# Nanobody mutants against a thioredoxin family protein

The target is a thioredoxin family protein from an Acidobacteriota bacterium.

Target sequence: MKVELYYFADCPSWQRARENLEHALQLEQISAHVEAILVTDSADVQLKRFIGSPTIRINGVDIEGAVAETQGYAYGCRVYADGTRTAGWPSVNQVRRALQRECRN

Starting nanobody sequence: QVQLQESGGGLVQAGGSLRLSCAASERTDSFILIGWYRQAPGKEREFVATIFSNGFTYYADSVKGRFTISRDNAKNTVYLQMNSLKPEDTAVYYCAAIGPDGFDDFDYWGQGTQVTVSS

All structures and outcomes here are computed predictions, and none has been confirmed by experiment.

1. L to T at position 33, in the nanobody's CDR1 (numbered sequentially along the chain), is predicted to impair binding. The leucine rests against target A87, whereas the threonine mutant cannot be placed reliably on the target. A shorter, more polar side chain may cover the alanine's methyl group less well. The starting design remains the incumbent.

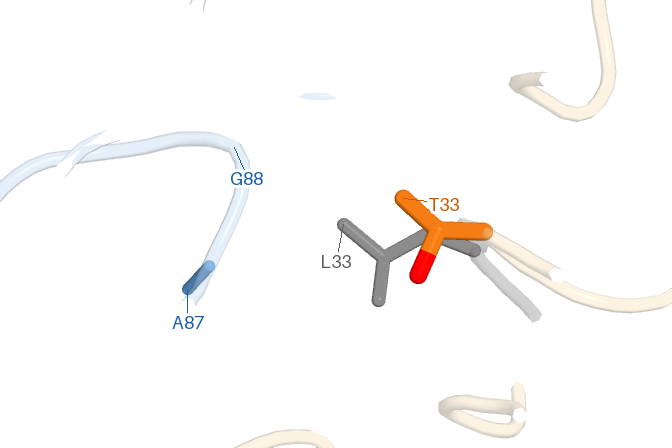
L to T at position 33 beside target A87 and G88, with the old side chain gray, the new one orange and target residues blue. Dashes in these pictures mark polar contacts in a single prediction; only those that persist from model to model count as bonds in the text.

2. With N to V at position 54, in CDR2, the nanobody is predicted to bind worse. The asparagine hydrogen-bonds to the backbone of target D10 and touches target P12. Valine's side chain cannot form that bond, which may be why this mutant finds no dependable binding position.

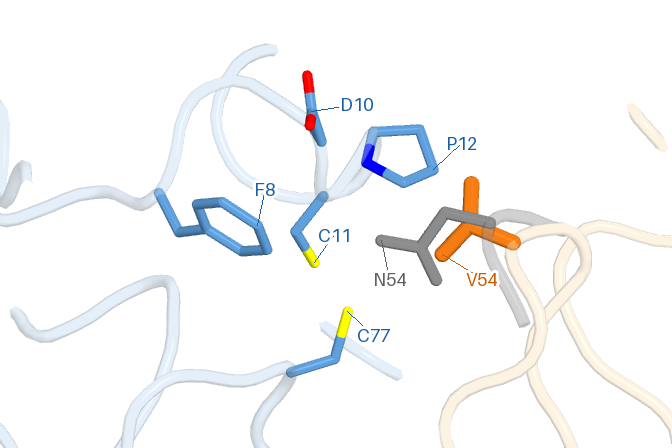
N to V at position 54, near target D10, C11 and P12.

3. Y to D at position 58, also in CDR2, is predicted to impair binding severely. The tyrosine lies against target R78 and V79, while the mutant's placement is uncertain. Although aspartate could in principle pair with arginine, its charge seems a poor exchange for the ring's broad surface.

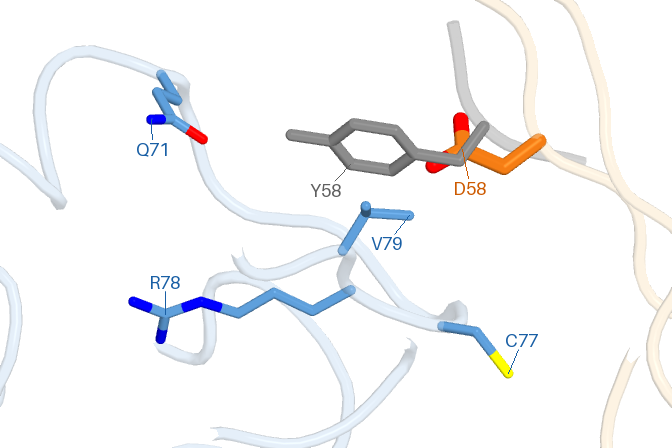
Y to D at position 58, with target C77, R78 and V79.

4. Combining L to M at position 33 with F to V at position 103, in CDR3, is predicted to improve binding greatly. Methionine keeps the contact with target A87. Valine gives up the phenylalanine's contacts with target helix residues R16 and N20 but retains the backbone hydrogen bond to target W89. These contacts do not explain the gain, and neither substitution can be credited separately. The double mutant becomes the incumbent.

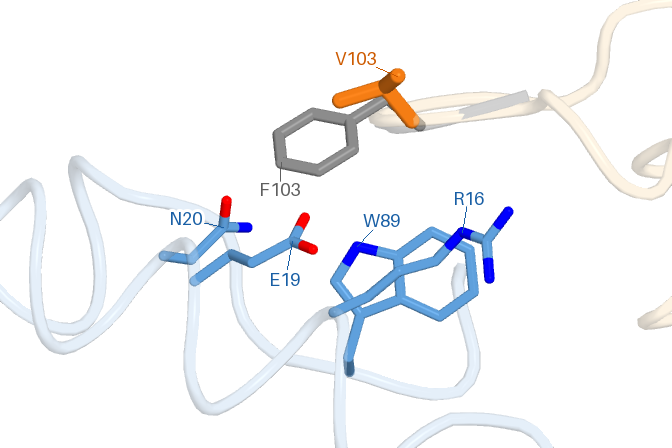
F to V at position 103, beside target R16, N20 and W89.

5. The mutant carrying F to M at position 52, in CDR2, is predicted to bind much worse than the incumbent. The phenylalanine nestles among target loop residues P12, C77, V79 and G88, and with methionine no convincing complex forms. Since both side chains are hydrophobic, the ring's flat, rigid shape probably matters.

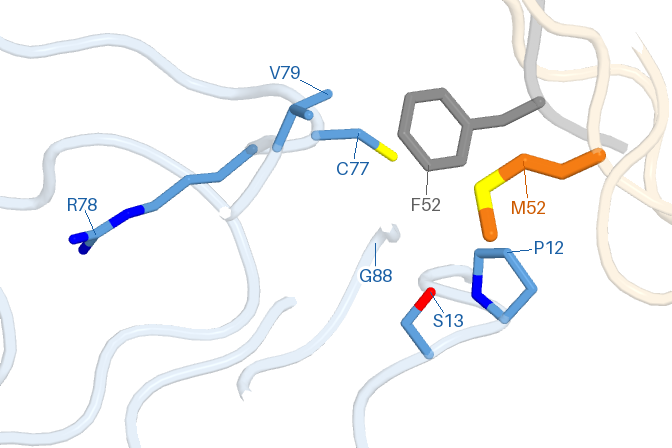
F to M at position 52, among target P12, C77, V79 and G88.

6. Together, M to I at position 33 and F to N at position 56, in CDR2, are predicted to impair binding sharply. In the incumbent, M33 meets target A87 and F56 covers target F8, Y75, G76 and C77. The mutant has no reliable fit. A small amide plausibly suits that largely nonpolar patch poorly, though the isoleucine may share the blame.

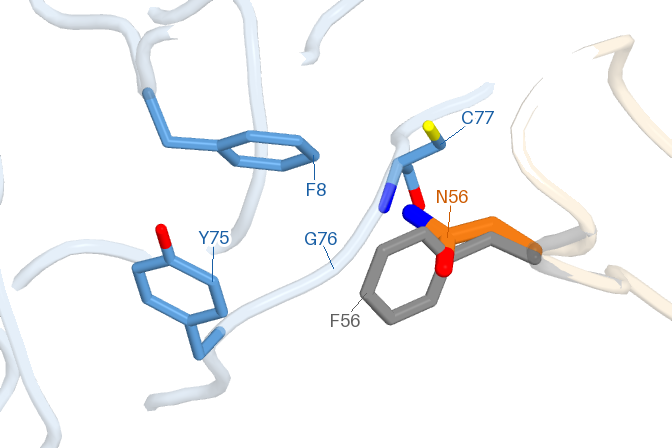
F to N at position 56, superimposed on the incumbent's pose, with target F8, Y75, G76 and C77.

7. V to Y at position 103 and D to E at position 105, both in CDR3, are predicted to leave binding about the same. Tyrosine keeps the backbone hydrogen bond to target W89 and adds a hydrogen bond to target N20. Glutamate loses the aspartate's contact with target R85 and finds no consistent partner. The effects may cancel, or both may be small. Neither substitution is carried forward.

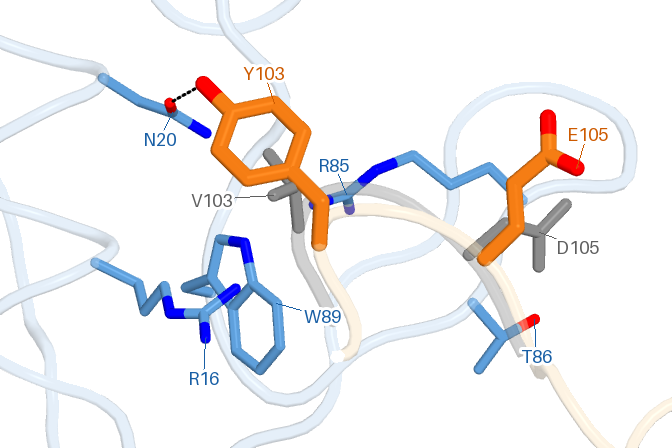
V to Y at position 103 and D to E at position 105, with target N20, R85 and W89.

8. F to Q at position 52 gives a nanobody that is predicted to bind far worse. The ring's contacts with target P12, C77, V79 and G88 give way to an ill-defined complex. Glutamine lacks the aromatic face, and burying its polar amide here is probably an added cost.

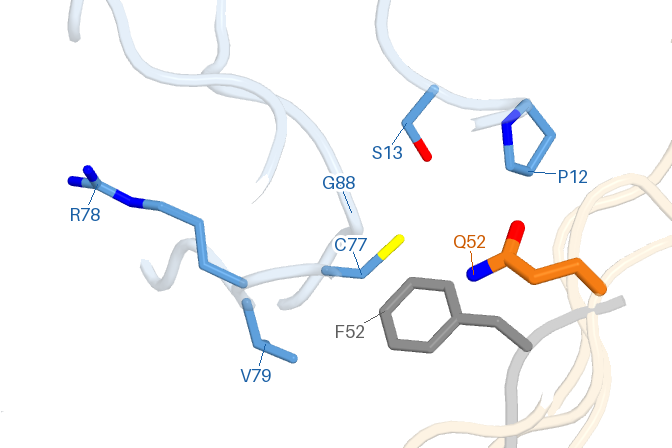
F to Q at position 52, surrounded by target P12, C77, V79 and G88.

9. F to L at position 52 is predicted to impair binding heavily, and the mutant settles into no trustworthy arrangement. Leucine is nonpolar but smaller and branched, so it may fail to fill the space between target P12 and V79 as phenylalanine does.

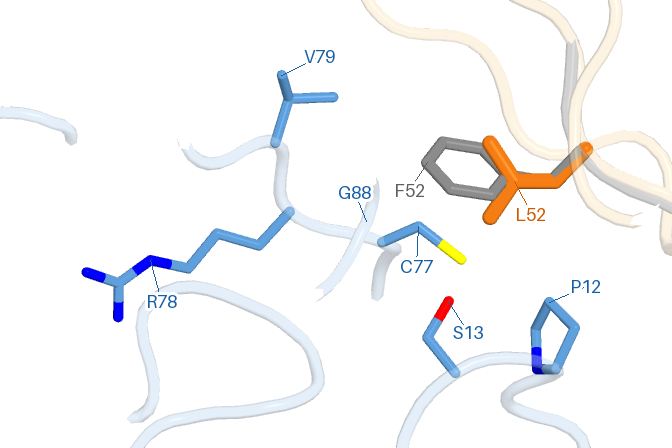
F to L at position 52, overlaid on the incumbent's pose, with target P12, C77, V79 and G88.

10. A mutant with M to Y at position 33 and Y to I at position 58 is predicted to bind much worse. The original residues touch target A87 and target R78 and V79, respectively, but their replacements cannot be located with confidence. Crowding at 33, loss of the ring at 58, or both could be responsible.

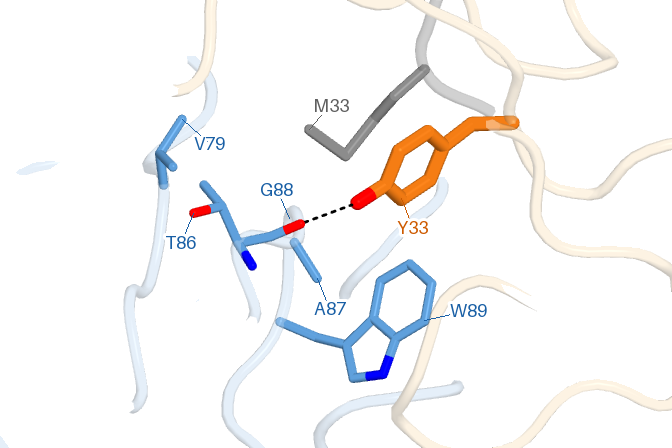
M to Y at position 33, near target T86, A87 and G88.

11. M to H at position 33 is predicted to impair binding. Histidine still touches target A87 and adds a hydrogen bond to the backbone of target G88. However, binder I98 loses its contact with target A87, and binder V103 loses its backbone hydrogen bond to target W89. The new bond apparently fails to make up for a disturbed CDR3 fit, and methionine stays.

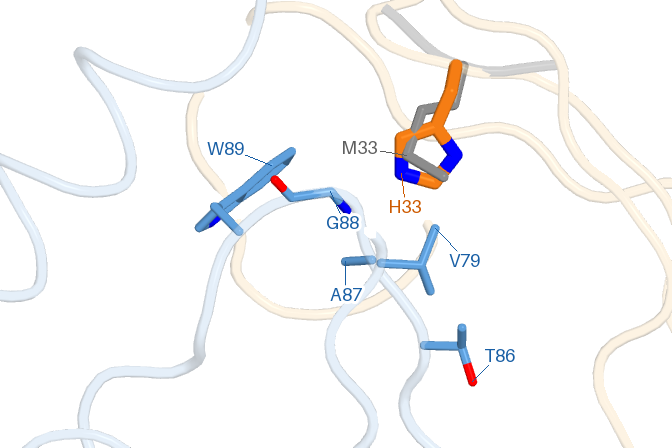
M to H at position 33, with target A87, G88 and W89.

12. With D to G at position 105, the nanobody is predicted to bind better. The aspartate leans on target R85, whereas glycine only grazes target R85, T86 and A87. Backbone hydrogen bonds from binder V103 to target W89 and from binder D104 to target R85 also disappear, so the contacts do not account for the gain. Glycine may allow CDR3 a less strained shape. This mutant takes over as the incumbent.

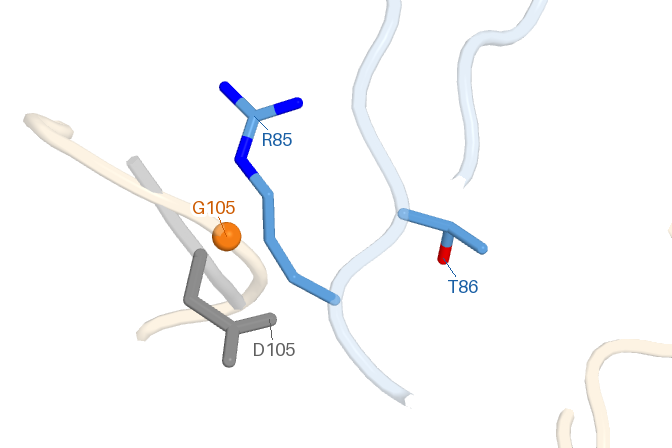
D to G at position 105, beside target R85 and T86.

13. F to L at position 56 is predicted to impair binding. Leucine maintains contact with target F8, G76 and C77 but no longer reaches target Y75. The larger aromatic ring seems to be needed to span the whole patch, and the incumbent keeps it.

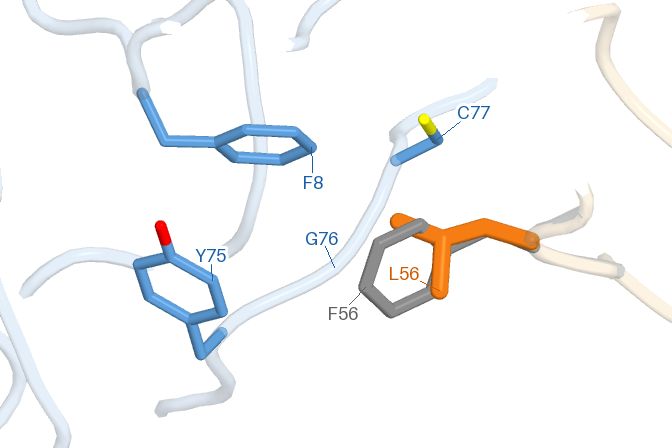
F to L at position 56, facing target F8, Y75, G76 and C77.

14. Pairing M to I at position 33 with P to W at position 100, in CDR3, is predicted to impair binding severely. In the incumbent, M33 touches target A87 and the P100 backbone hydrogen-bonds to target R16. The mutant's orientation is unresolved. Tryptophan could reshape a loop that proline constrains, and isoleucine's branching could fit poorly, but the two effects cannot be separated.

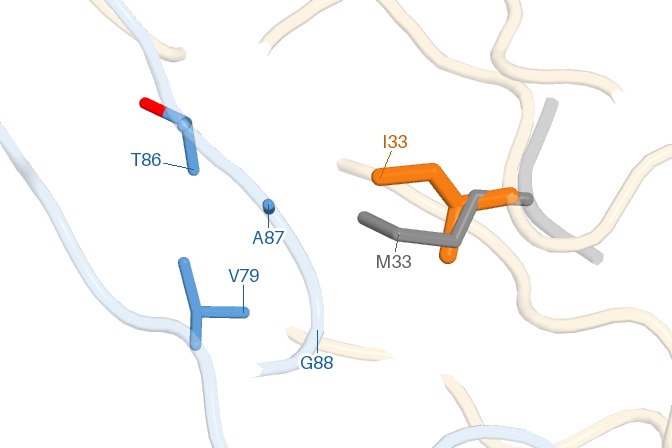
M to I at position 33, near target T86, A87 and G88.

15. The nanobody with F to L at position 52 and D to F at position 101, in CDR3, is predicted to bind far worse. No dependable complex emerges. Binder D101 only brushes target R16, while F52 sits closely against target P12, C77, V79 and G88. Leucine alone is very costly in mutant 9 and could explain this result, leaving the effect at 101 unknown.

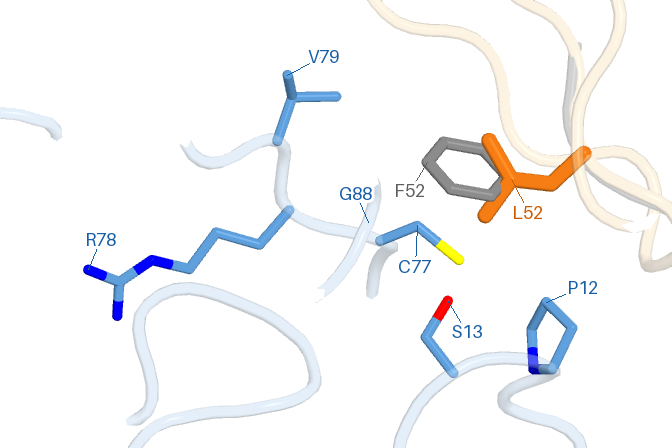
F to L at position 52, placed on the incumbent's pose, among target P12, C77, V79 and G88.

16. M to F at position 33 plus Y to W at position 58 is predicted to impair binding greatly. In the incumbent these positions touch target A87 and V79, respectively, and the mutant has no well-defined binding mode. Both replacements are bulkier and either could crowd the interface, so this is no separate test of tryptophan at 58.

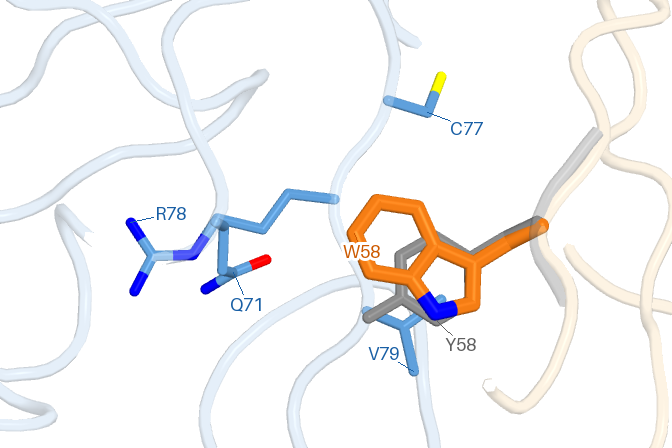
Y to W at position 58, with target C77, R78 and V79.

17. G to S at position 102, in CDR3, is predicted to improve binding. Serine preserves the backbone hydrogen bond to target R16. Elsewhere, binder M33 gains contact with target G88 and binder D104 gains a hydrogen bond to target W89, while binder I32 loses contact with target R16. The benefit may be indirect, with the less flexible serine favoring a better-seated loop. The substitution is kept.

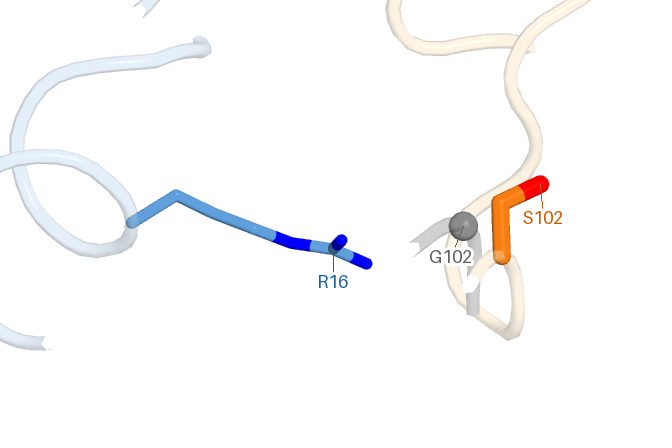
G to S at position 102, beside target R16.

Mutant 17 is the best design overall and is predicted to bind far better than the start, with a confidently modelled interface. It carries L to M at position 33, G to S at position 102, F to V at position 103 and D to G at position 105.

Final nanobody sequence: QVQLQESGGGLVQAGGSLRLSCAASERTDSFIMIGWYRQAPGKEREFVATIFSNGFTYYADSVKGRFTISRDNAKNTVYLQMNSLKPEDTAVYYCAAIGPDSVDGFDYWGQGTQVTVSS

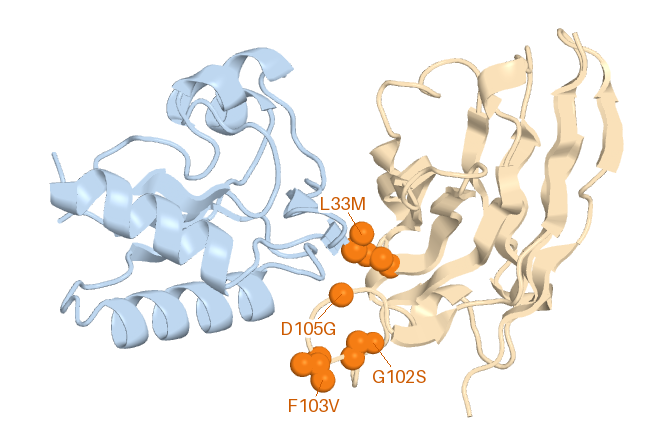
The whole final complex, with the target pale blue, the binder pale orange and side chains that differ from the start as orange spheres.

The predictions favor a binder that lays aromatic CDR2 side chains against the target's loops: F52 among target P12, C77, V79 and G88, F56 across target F8 and Y75 to C77, and Y58 against target V79. Binder N54 complements these with a hydrogen bond to the backbone of target D10. Beside target A87, the favored residue at binder position 33 is nonpolar and flexible, as methionine is, although its advantage over leucine is never isolated.

In CDR3, the predictions favor serine at 102 and glycine at 105, perhaps for the loop shape they allow. The backbones of binder P100 and S102 hydrogen-bond to target R16, and the acidic binder D104 forms a salt bridge with target R85 and a hydrogen bond to target W89. Binder I98 covers target A87 and W89, while binder F106 and framework residues Y37 and F47 surround target T86. These supporting residues and D104 are never varied, so their importance is inferred from contacts alone. Position 103 appears to accommodate valine or tyrosine.

The predictions argue against removing the rings at binder positions 52, 56 and 58, even for another hydrophobic side chain at 52 or 56. They also disfavor losing the amide at 54 and placing threonine or histidine at 33. An added hydrogen bond does not by itself secure a predicted gain, so each substitution is best judged together with its effect on neighboring contacts.